An aspartate on a β-strand sits in the middle of this site on a DUF3592 domain-containing protein from an Acidobacteriota bacterium. More acidic residues follow it along the strand, and nearby lie a tyrosine and a loop carrying phenylalanine and proline. The binder is a helical miniprotein of 84 residues. No experiment stands behind what follows: the structures, and every verdict on binding, are computed.

Target sequence: MQKSFFRRLVDKILRRNSEDEYRKWLLRYGRVVEGRVIDADDESLNTTTIYYCYHISNVRYESSQLLTPEQGLHRAKYFPGAAVSVRFDPRYPGRAVVE

Starting binder: DDEDEDEEEERRRRYWERSRDPKELVKKLKKKAKMVKEENEEDRPLLARNLKNWLEYRIERMKEFGGDEEILEQIYELFQKLLQ

Predicted starting complex, target first:
């Protein structure tokens, strides 16, 4: 164990910032496919994780996402069983976000 | 980062483990049915259809893992009563 607490904190901050930028990139440039919400797990009123699936060329992908605060204001769009728009990276189709 | 991926994988594993418990399924069903009835009256038929599809999927998966079919049938009957 060579990483200090401070280094681990900085690494987490940098990684989260990169994840936010990748989501923005996917929303702007990712390819679109229709997916389905498999389930939604509500840990609190403001914290929902959705589990969803989508198909690309007959290959099934499953992923999960913490809803953004804005998505949480429109939870009917992410109700279990709902159809959702999925943006994925064609280079790595398992890397996706839900609109 | 590998550590965040490990945490996410563990979260997904715990989710799937809990999703085999019929008591947890009933808790989720009651919460979701309440949402259908209270927050989207104009879209209620669509939300009810989505909830039905979700429940049928969950029951099918629980049967694949050896779930008690009588209990699962009772949960489906509860669903029908919760939506009328």
């Amino acid at each position: 164990m060579q990483k200090s607490f401070f280094r681990r904190l900085v690494d987490k901050i940098l990684r989260r910032n990169s994840e936010d930028e990748y989501r923005k990139w996917l929303l702007r440039y990712g390819r679109v496919v229709e997916g389905r919400v498999i389930d939604a797990d509500d840990e609190s009123l403001n914290t929902t994780t959705i589990y969803y699936c989508y198909h690309i060329s007959n290959v099934r992908y499953e992923s999960s996402q913490l809803l953004t605060p804005e998505q949480g204001l429109h939870r009917a769009k992410y109700f279990p069983g709902a159809a959702v728009s999925v943006r994925f990276d064609p280079r790595y189709p398992g890397r996706a976000v839900v609109e | 980062d590998d550590e965040d991926e490990d945490e996410e994988e563990e979260r997904r594993r715990r989710y799937w483990e809990r999703s085999r418990d019929p008591k947890e399924l009933v808790k989720k069903l009651k919460k979701k049915a309440k949402m259908v009835k209270e927050e989207n009256e104009e879209d209620r038929p669509l939300l009810a259809r989505n909830l039905k599809n979700w429940l049928e999927y969950r029951i099918e998966r629980m049967k694949e893992f050896g779930g008690d079919e009588e209990i699962l049938e009772q949960i489906y009957e509860l669903f029908q009563k919760l939506l009328q």

That aspartate is target D39, and at the start the binder surrounds it with Y15 from helix 2, K28 and K32 from helix 3, and W54 and R58 from helix 4. Binder M35, V36 and L47 lie against target F79. Every mutation is in the binder, and each mutant is compared with the parent sequence, meaning the best design so far.

## Mutant 1: R12S

R12S, in helix 2, is predicted to be deleterious. The arginine donates a hydrogen bond to target S64, whereas the serine mutant cannot be placed on the target with confidence. Serine may be too short for this position, but there are no reliable new contacts to test that idea against. The parent sequence stands.

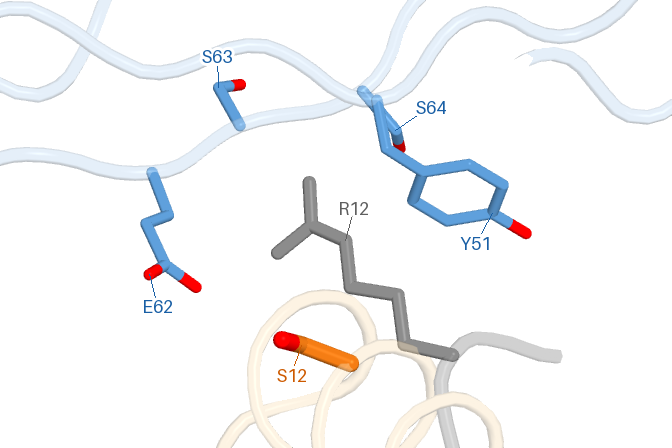
R12S near target Y51, E62, S63 and S64, with the old side chain in gray, the new one in orange and target residues in blue. These views use one predicted model apiece and draw its polar contacts as dashes; some don't hold up in repeat predictions, and the text doesn't count them.

## Mutant 2: K32Y

In helix 3, K32Y is predicted to be strongly beneficial. The lysine forms a salt bridge with target D39, hydrogen-bonds to the A40 backbone and rests against F79 and P80. Tyrosine keeps all these partners, with a hydrogen bond to D39 replacing the salt bridge. Its ring probably suits the nonpolar loop better, while its hydroxyl still serves the strand. Binder K28 also gains a bond to the A40 backbone. This mutant becomes the parent sequence.

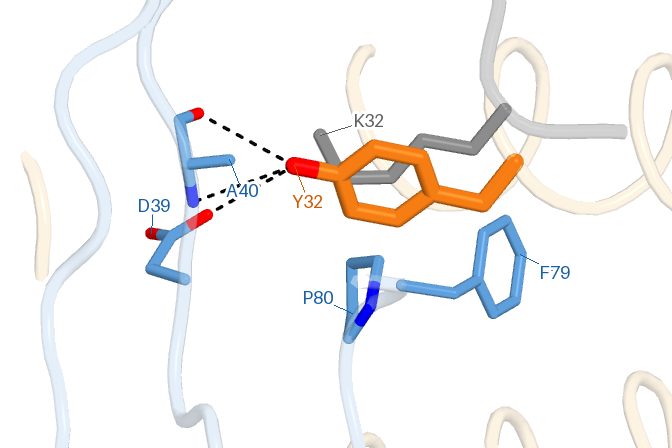
K32Y among target D39, A40, F79 and P80.

## Mutant 3: Y15F, N50L, L51E, Y57L

Together, Y15F, N50L, L51E and Y57L are predicted to be severely harmful. In the parent sequence, binder Y15 lies against target D39 and Y51, N50 against G81 and A82, and L51 against F79, while Y57 touches I38 and hydrogen-bonds to E62. The mutant has no dependable binding geometry. Putting a carboxylate beside F79 is a plausible liability, but the blame cannot be divided, and the whole set is dropped.

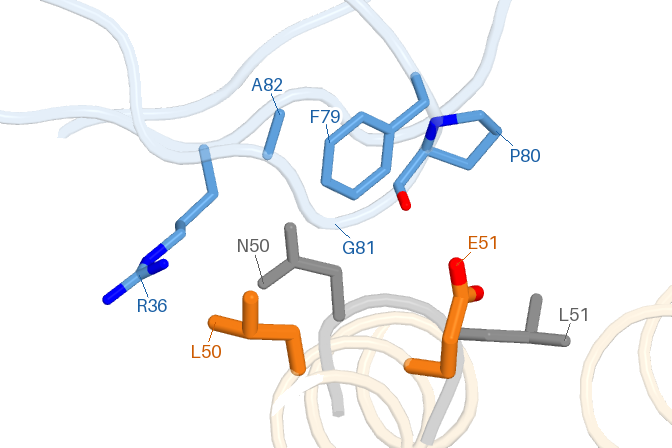
N50L and L51E near target R36, F79, P80, G81 and A82.

## Mutant 4: M35W

The helix 3 mutation M35W is predicted to be harmful. Methionine sits against target F79, and tryptophan keeps that contact while extending to R75. The contacts alone do not explain the loss, though a rigid indole may fit less comfortably than a flexible chain. M35 stays.

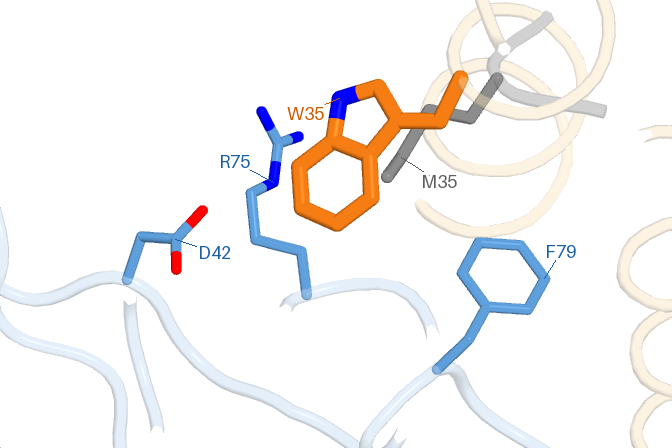
M35W beside target D42, R75 and F79.

## Mutant 5: E3Q

For E3Q, in helix 1, the prediction is neutral. The glutamate has no stable partner on the target, and the glutamine only grazes target R8. Charge at this peripheral position seems to matter little, and the mutation is not kept.

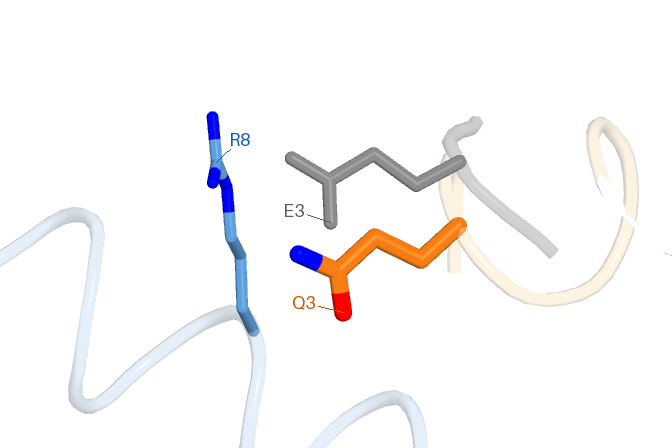
E3Q and target R8.

## Mutant 6: E24Y

E24Y, in helix 3, is predicted to be helpful. The glutamate makes no lasting contact, whereas tyrosine hydrogen-bonds to target D39. Exchanging a negative charge for a donor makes sense beside an acidic strand, and either effect could contribute. Further away, binder E64 gains a salt bridge with target R60. Y24 enters the parent sequence.

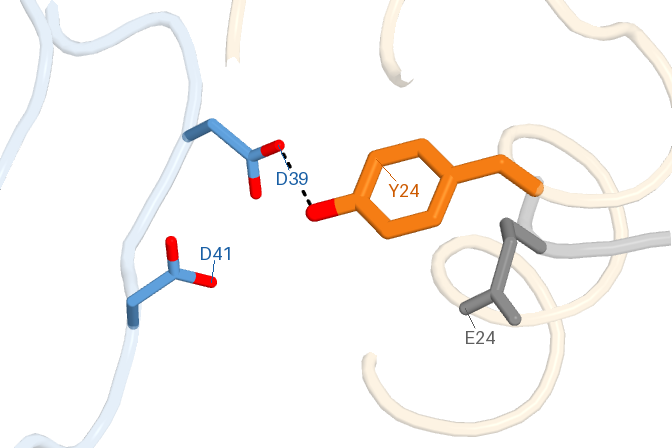
E24Y next to target D39 and D41.

## Mutant 7: Y24F, E39L, R61Y, E64Q

The combination of Y24F, E39L, R61Y and E64Q is predicted to be deleterious. Without a hydroxyl, binder F24 merely brushes target D39. In helix 4, R61Y relieves a like-charge approach to target R60 but reduces the salt bridge with E62 to a hydrogen bond, and E64Q gives up the salt bridge with R60. Binder position 39, in a loop, stays clear of the target. The weakened polar pairing may add up to the loss, and nothing is carried forward.

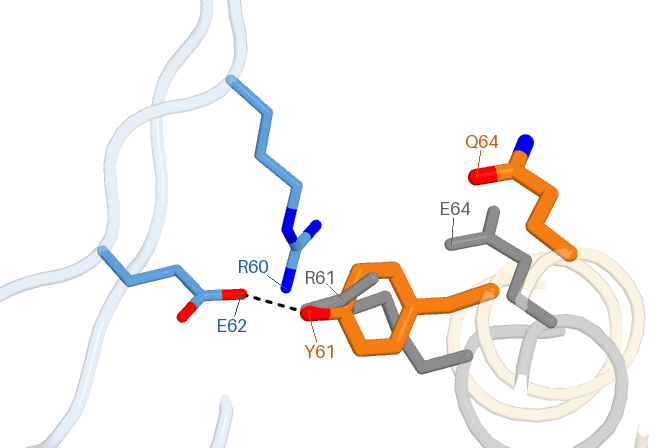
R61Y and E64Q facing target R60 and E62.

## Mutant 8: Y15L, R61Y

Pairing Y15L with R61Y is predicted to be harmful. Binder L15 still lies against target D39 and Y51 but cannot make the tyrosine's hydrogen bond to D39. Binder Y61 touches target R60 and loses the arginine's salt bridge with E62. R61Y is common to this mutant and the previous one, which raises suspicion without isolating it. The parent sequence is unchanged.

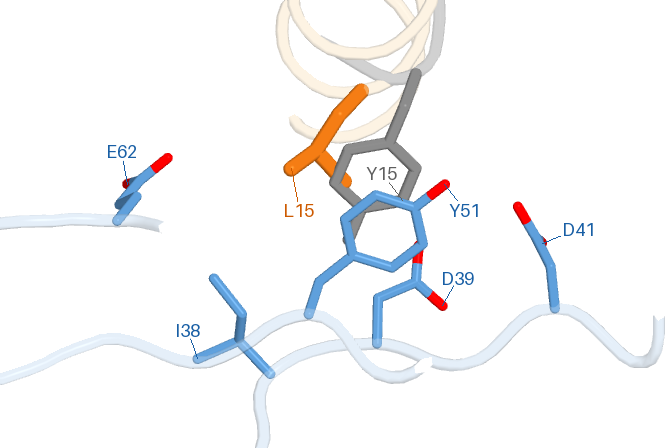
Y15L with target I38, D39, D41, Y51 and E62.

## Mutant 9: R12L

R12L is predicted to be harmless, though without benefit. The hydrogen bond to target S64 gives way to packing against E62, and binder R11 now bonds to S64. Since leucine is tolerated where serine is not, side-chain bulk or helix propensity probably matters more here than charge. The parent sequence keeps R12.

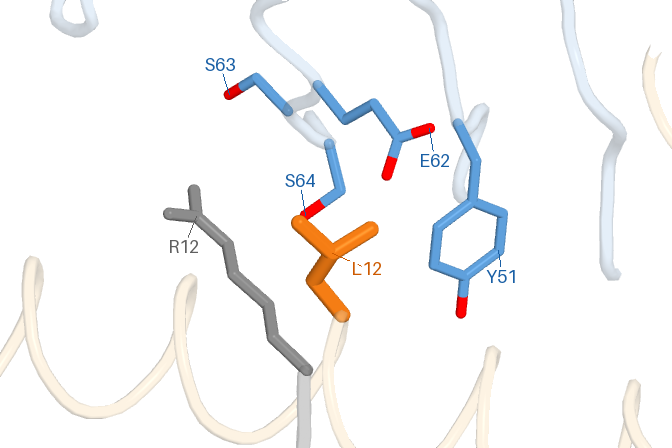
R12L beside target Y51, E62, S63 and S64.

## Mutant 10: D6N

Back in helix 1, D6N is predicted to be neutral. Neither aspartate nor asparagine engages the target steadily, so removing the charge has little to act on. D6 is retained.

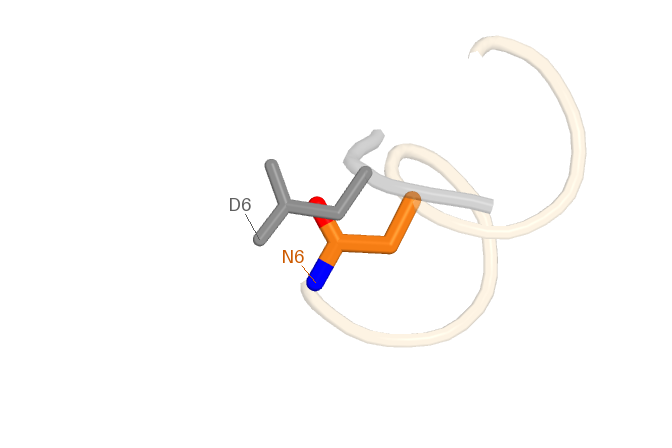
D6N, with no target residue near enough to draw.

## Mutant 11: Y15M, W54F

Y15M with W54F is predicted to be beneficial. Binder M15 leaves target D39 and lies against Y51 and E62. In helix 4, F54 keeps the tryptophan's packing on target I38 and P80 but loses its hydrogen bond to the I38 backbone. Meanwhile, binder R18 gains a salt bridge with target D39, and R14 a hydrogen bond to Y51. The smaller side chains may let the helices settle more comfortably, though neither mutation can claim the credit alone. Both join the parent sequence.

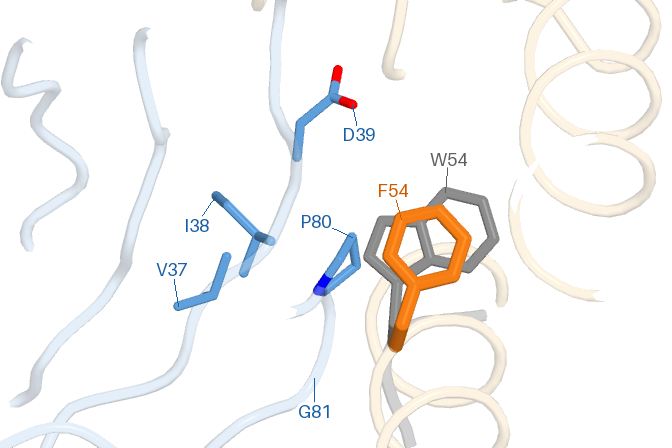
W54F near target V37, I38, D39, P80 and G81.

## Mutant 12: M15Y, N50D, N53Q, R61K

As a group, M15Y, N50D, N53Q and R61K are predicted to be strongly deleterious. Binder Y15 returns to target D39, and binder R18 loses its salt bridge there. D50 keeps the asparagine's contacts with target G81 and A82, but brings a charge to an uncharged surface. Binder Q53 turns packing on target R36 into a hydrogen bond, while K61 stays close to positive R60 and no longer pairs with E62. Several of these changes could be costly, and none is kept.

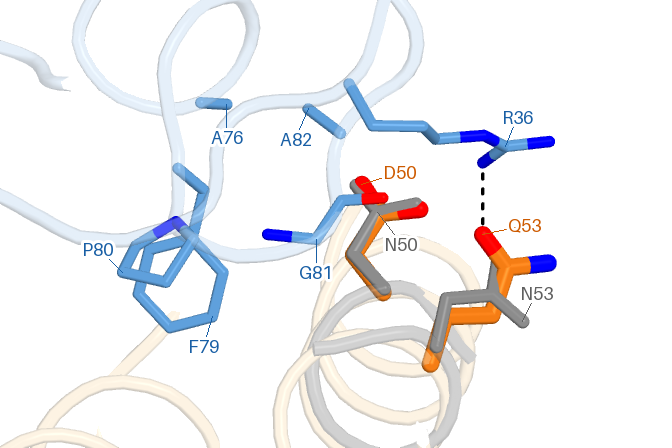
N50D and N53Q near target R36, A76 and the F79 to A82 segment.

## Mutant 13: Y32W

Y32W is predicted to be very harmful. Tryptophan still covers target F79 and P80 and touches D39, but the hydrogen bonds to D39 and the A40 backbone disappear. An aromatic ring is apparently insufficient without a well-placed donor, so Y32 stays.

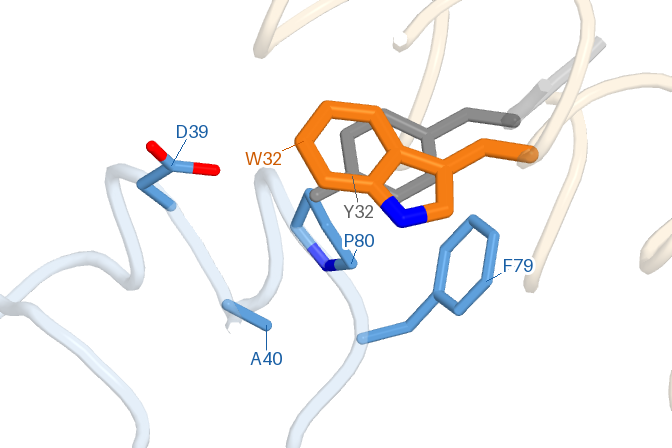
Y32W among target D39, A40, F79 and P80.

## Mutant 14: Y32M

At the same position, Y32M is predicted to be markedly deleterious. Methionine retains only the packing on target F79 and P80, and binder K31 loses its salt bridge with target D42. All the residues tried here touch the loop, but only tyrosine combines a ring with hydrogen bonds to the strand, which likely explains its advantage. It remains in the parent sequence.

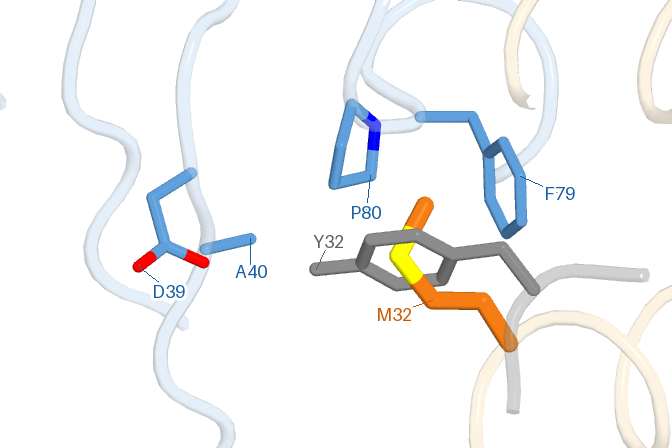
Y32M beside target D39, A40, F79 and P80.

## Mutant 15: W16Q

The helix 2 mutation W16Q is predicted to be neutral. In this parent sequence the tryptophan has no persistent contact with the target, and glutamine makes none either. W16 is left in place.

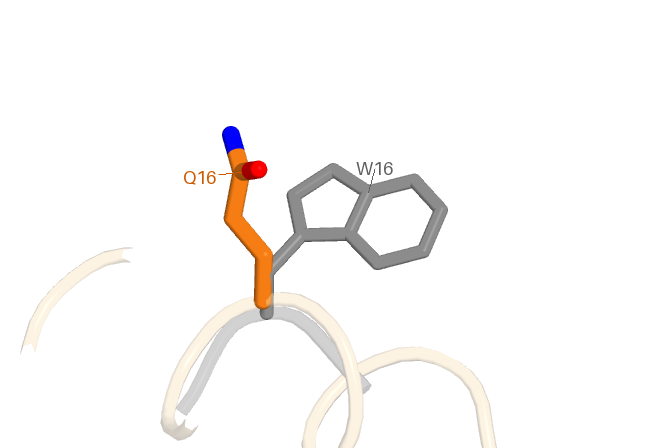
W16Q, with no target residue within drawing range.

## Mutant 16: R11Y, R18F

Introducing R11Y and R18F into helix 2 is predicted to be harmful. Binder R11 only skims target Y51 and S64, and tyrosine finds a hydrogen bond to the E62 backbone. Binder F18 reaches target I38 but forfeits the arginine's salt bridges with D39 and D41. Removing positive charge opposite an acidic surface is a plausible cause, although the mutations are not separated. Both are discarded.

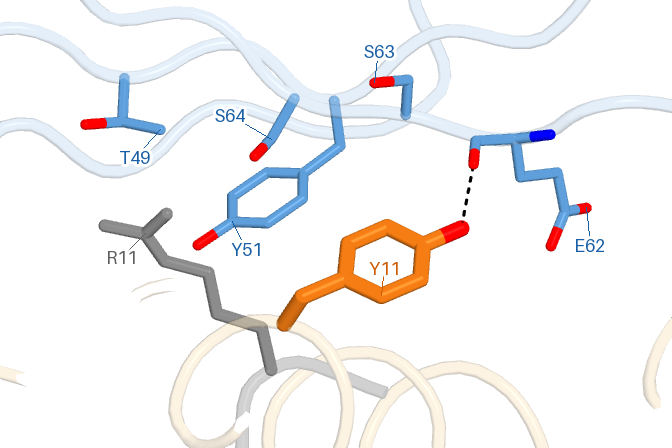
R11Y near target T49, Y51, E62, S63 and S64.

## Mutant 17: E8P, R11K, R12L, Y57M

Taken together, E8P, R11K, R12L and Y57M are predicted to be helpful. Binder positions 8, 11 and 12 have little hold on the target beforehand. Now P8 rests on target S64 and hydrogen-bonds to it through the backbone, K11 forms a salt bridge with E43 and a hydrogen bond to T49, and L12 lies against Y51 and E62. Binder M57 trades target I38, C53 and E62 for R36, while W16 engages I38 and E62.

Helix 2 appears better seated, perhaps helped by proline, which is well tolerated at the start of a helix. R12L alone was neutral earlier, so the gain belongs to the set, which passes into the parent sequence.

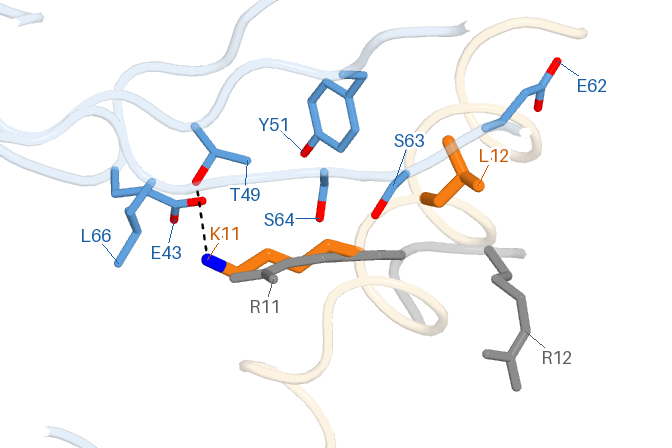
R11K and R12L with target E43, T49, Y51, E62, S63, S64 and L66.

## Mutant 18: W16Q, V26A

W16Q, now accompanied by V26A, is predicted to be deleterious. Glutamine keeps a hydrogen bond to target E62 but loses the indole's packing on I38 and E62. Binder position 26, in helix 3, makes no stable target contact with either residue. The contrast with mutant 15 suggests that W16 matters once it joins the interface, although V26A could also weaken the binder's fold. Neither is adopted.

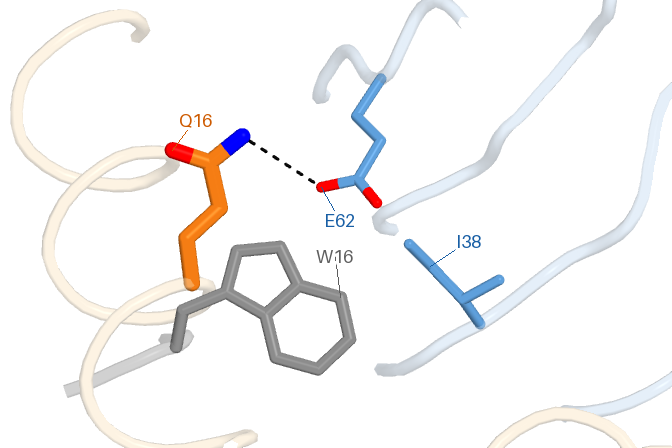
W16Q beside target I38 and E62.

## Mutant 19: R18K

R18K is predicted to be harmless. The arginine's salt bridge with target D41 disappears, and lysine finds no regular partner. That particular pairing seems dispensable, perhaps because the positive charge remains near the acidic strand. The parent sequence keeps R18.

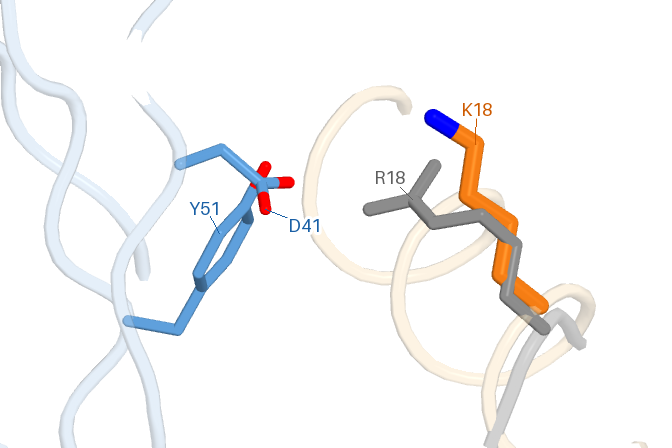
R18K near target D41 and Y51.

## What the target wants

The best design is mutant 17, which carries E8P, R11K, R12L, Y15M, E24Y, K32Y, W54F and Y57M. Its modelled interface is confident, and it is predicted to be far better than the start.

Final binder: DDEDEDEPEEKLRRMWERSRDPKYLVKKLKKYAKMVKEENEEDRPLLARNLKNFLEMRIERMKEFGGDEEILEQIYELFQKLLQ

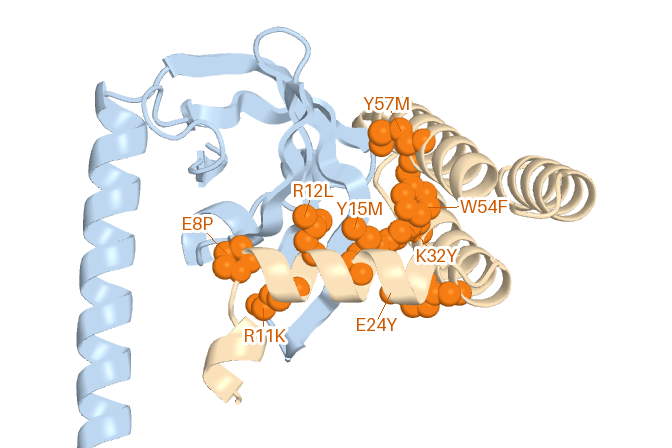
The final complex, with the target in pale blue, the binder in pale orange and side chains that differ from the start as orange spheres.

Above all, the predictions favor tyrosine at binder position 32, packing on target F79 and P80 while hydrogen-bonding to D39 and the A40 backbone. Around it they favor nonpolar cover for that loop, supplied by binder M35, V36, L47 and F54. The target's acidic stretch from D39 to E43 is met by positive side chains, binder K11, R18, K28, K31 and R58, and by the hydroxyl of Y24, which ends up bonded to target D41.

Along helix 2, the favored design lays binder L12, M15 and W16 over target I38, Y51 and E62, with P8 against S64, though the evidence for these comes mostly from combined mutations. Binder R61 pairs with target E62, and every combination replacing it is predicted to be harmful.

The models argue against serine at binder position 12, tryptophan at 35, and tryptophan or methionine at 32. Less certainly, they discourage acids facing the target's F79 to A82 segment and the loss of positive charge from helix 2. Neutralizing binder positions 3 or 6 is predicted to change little.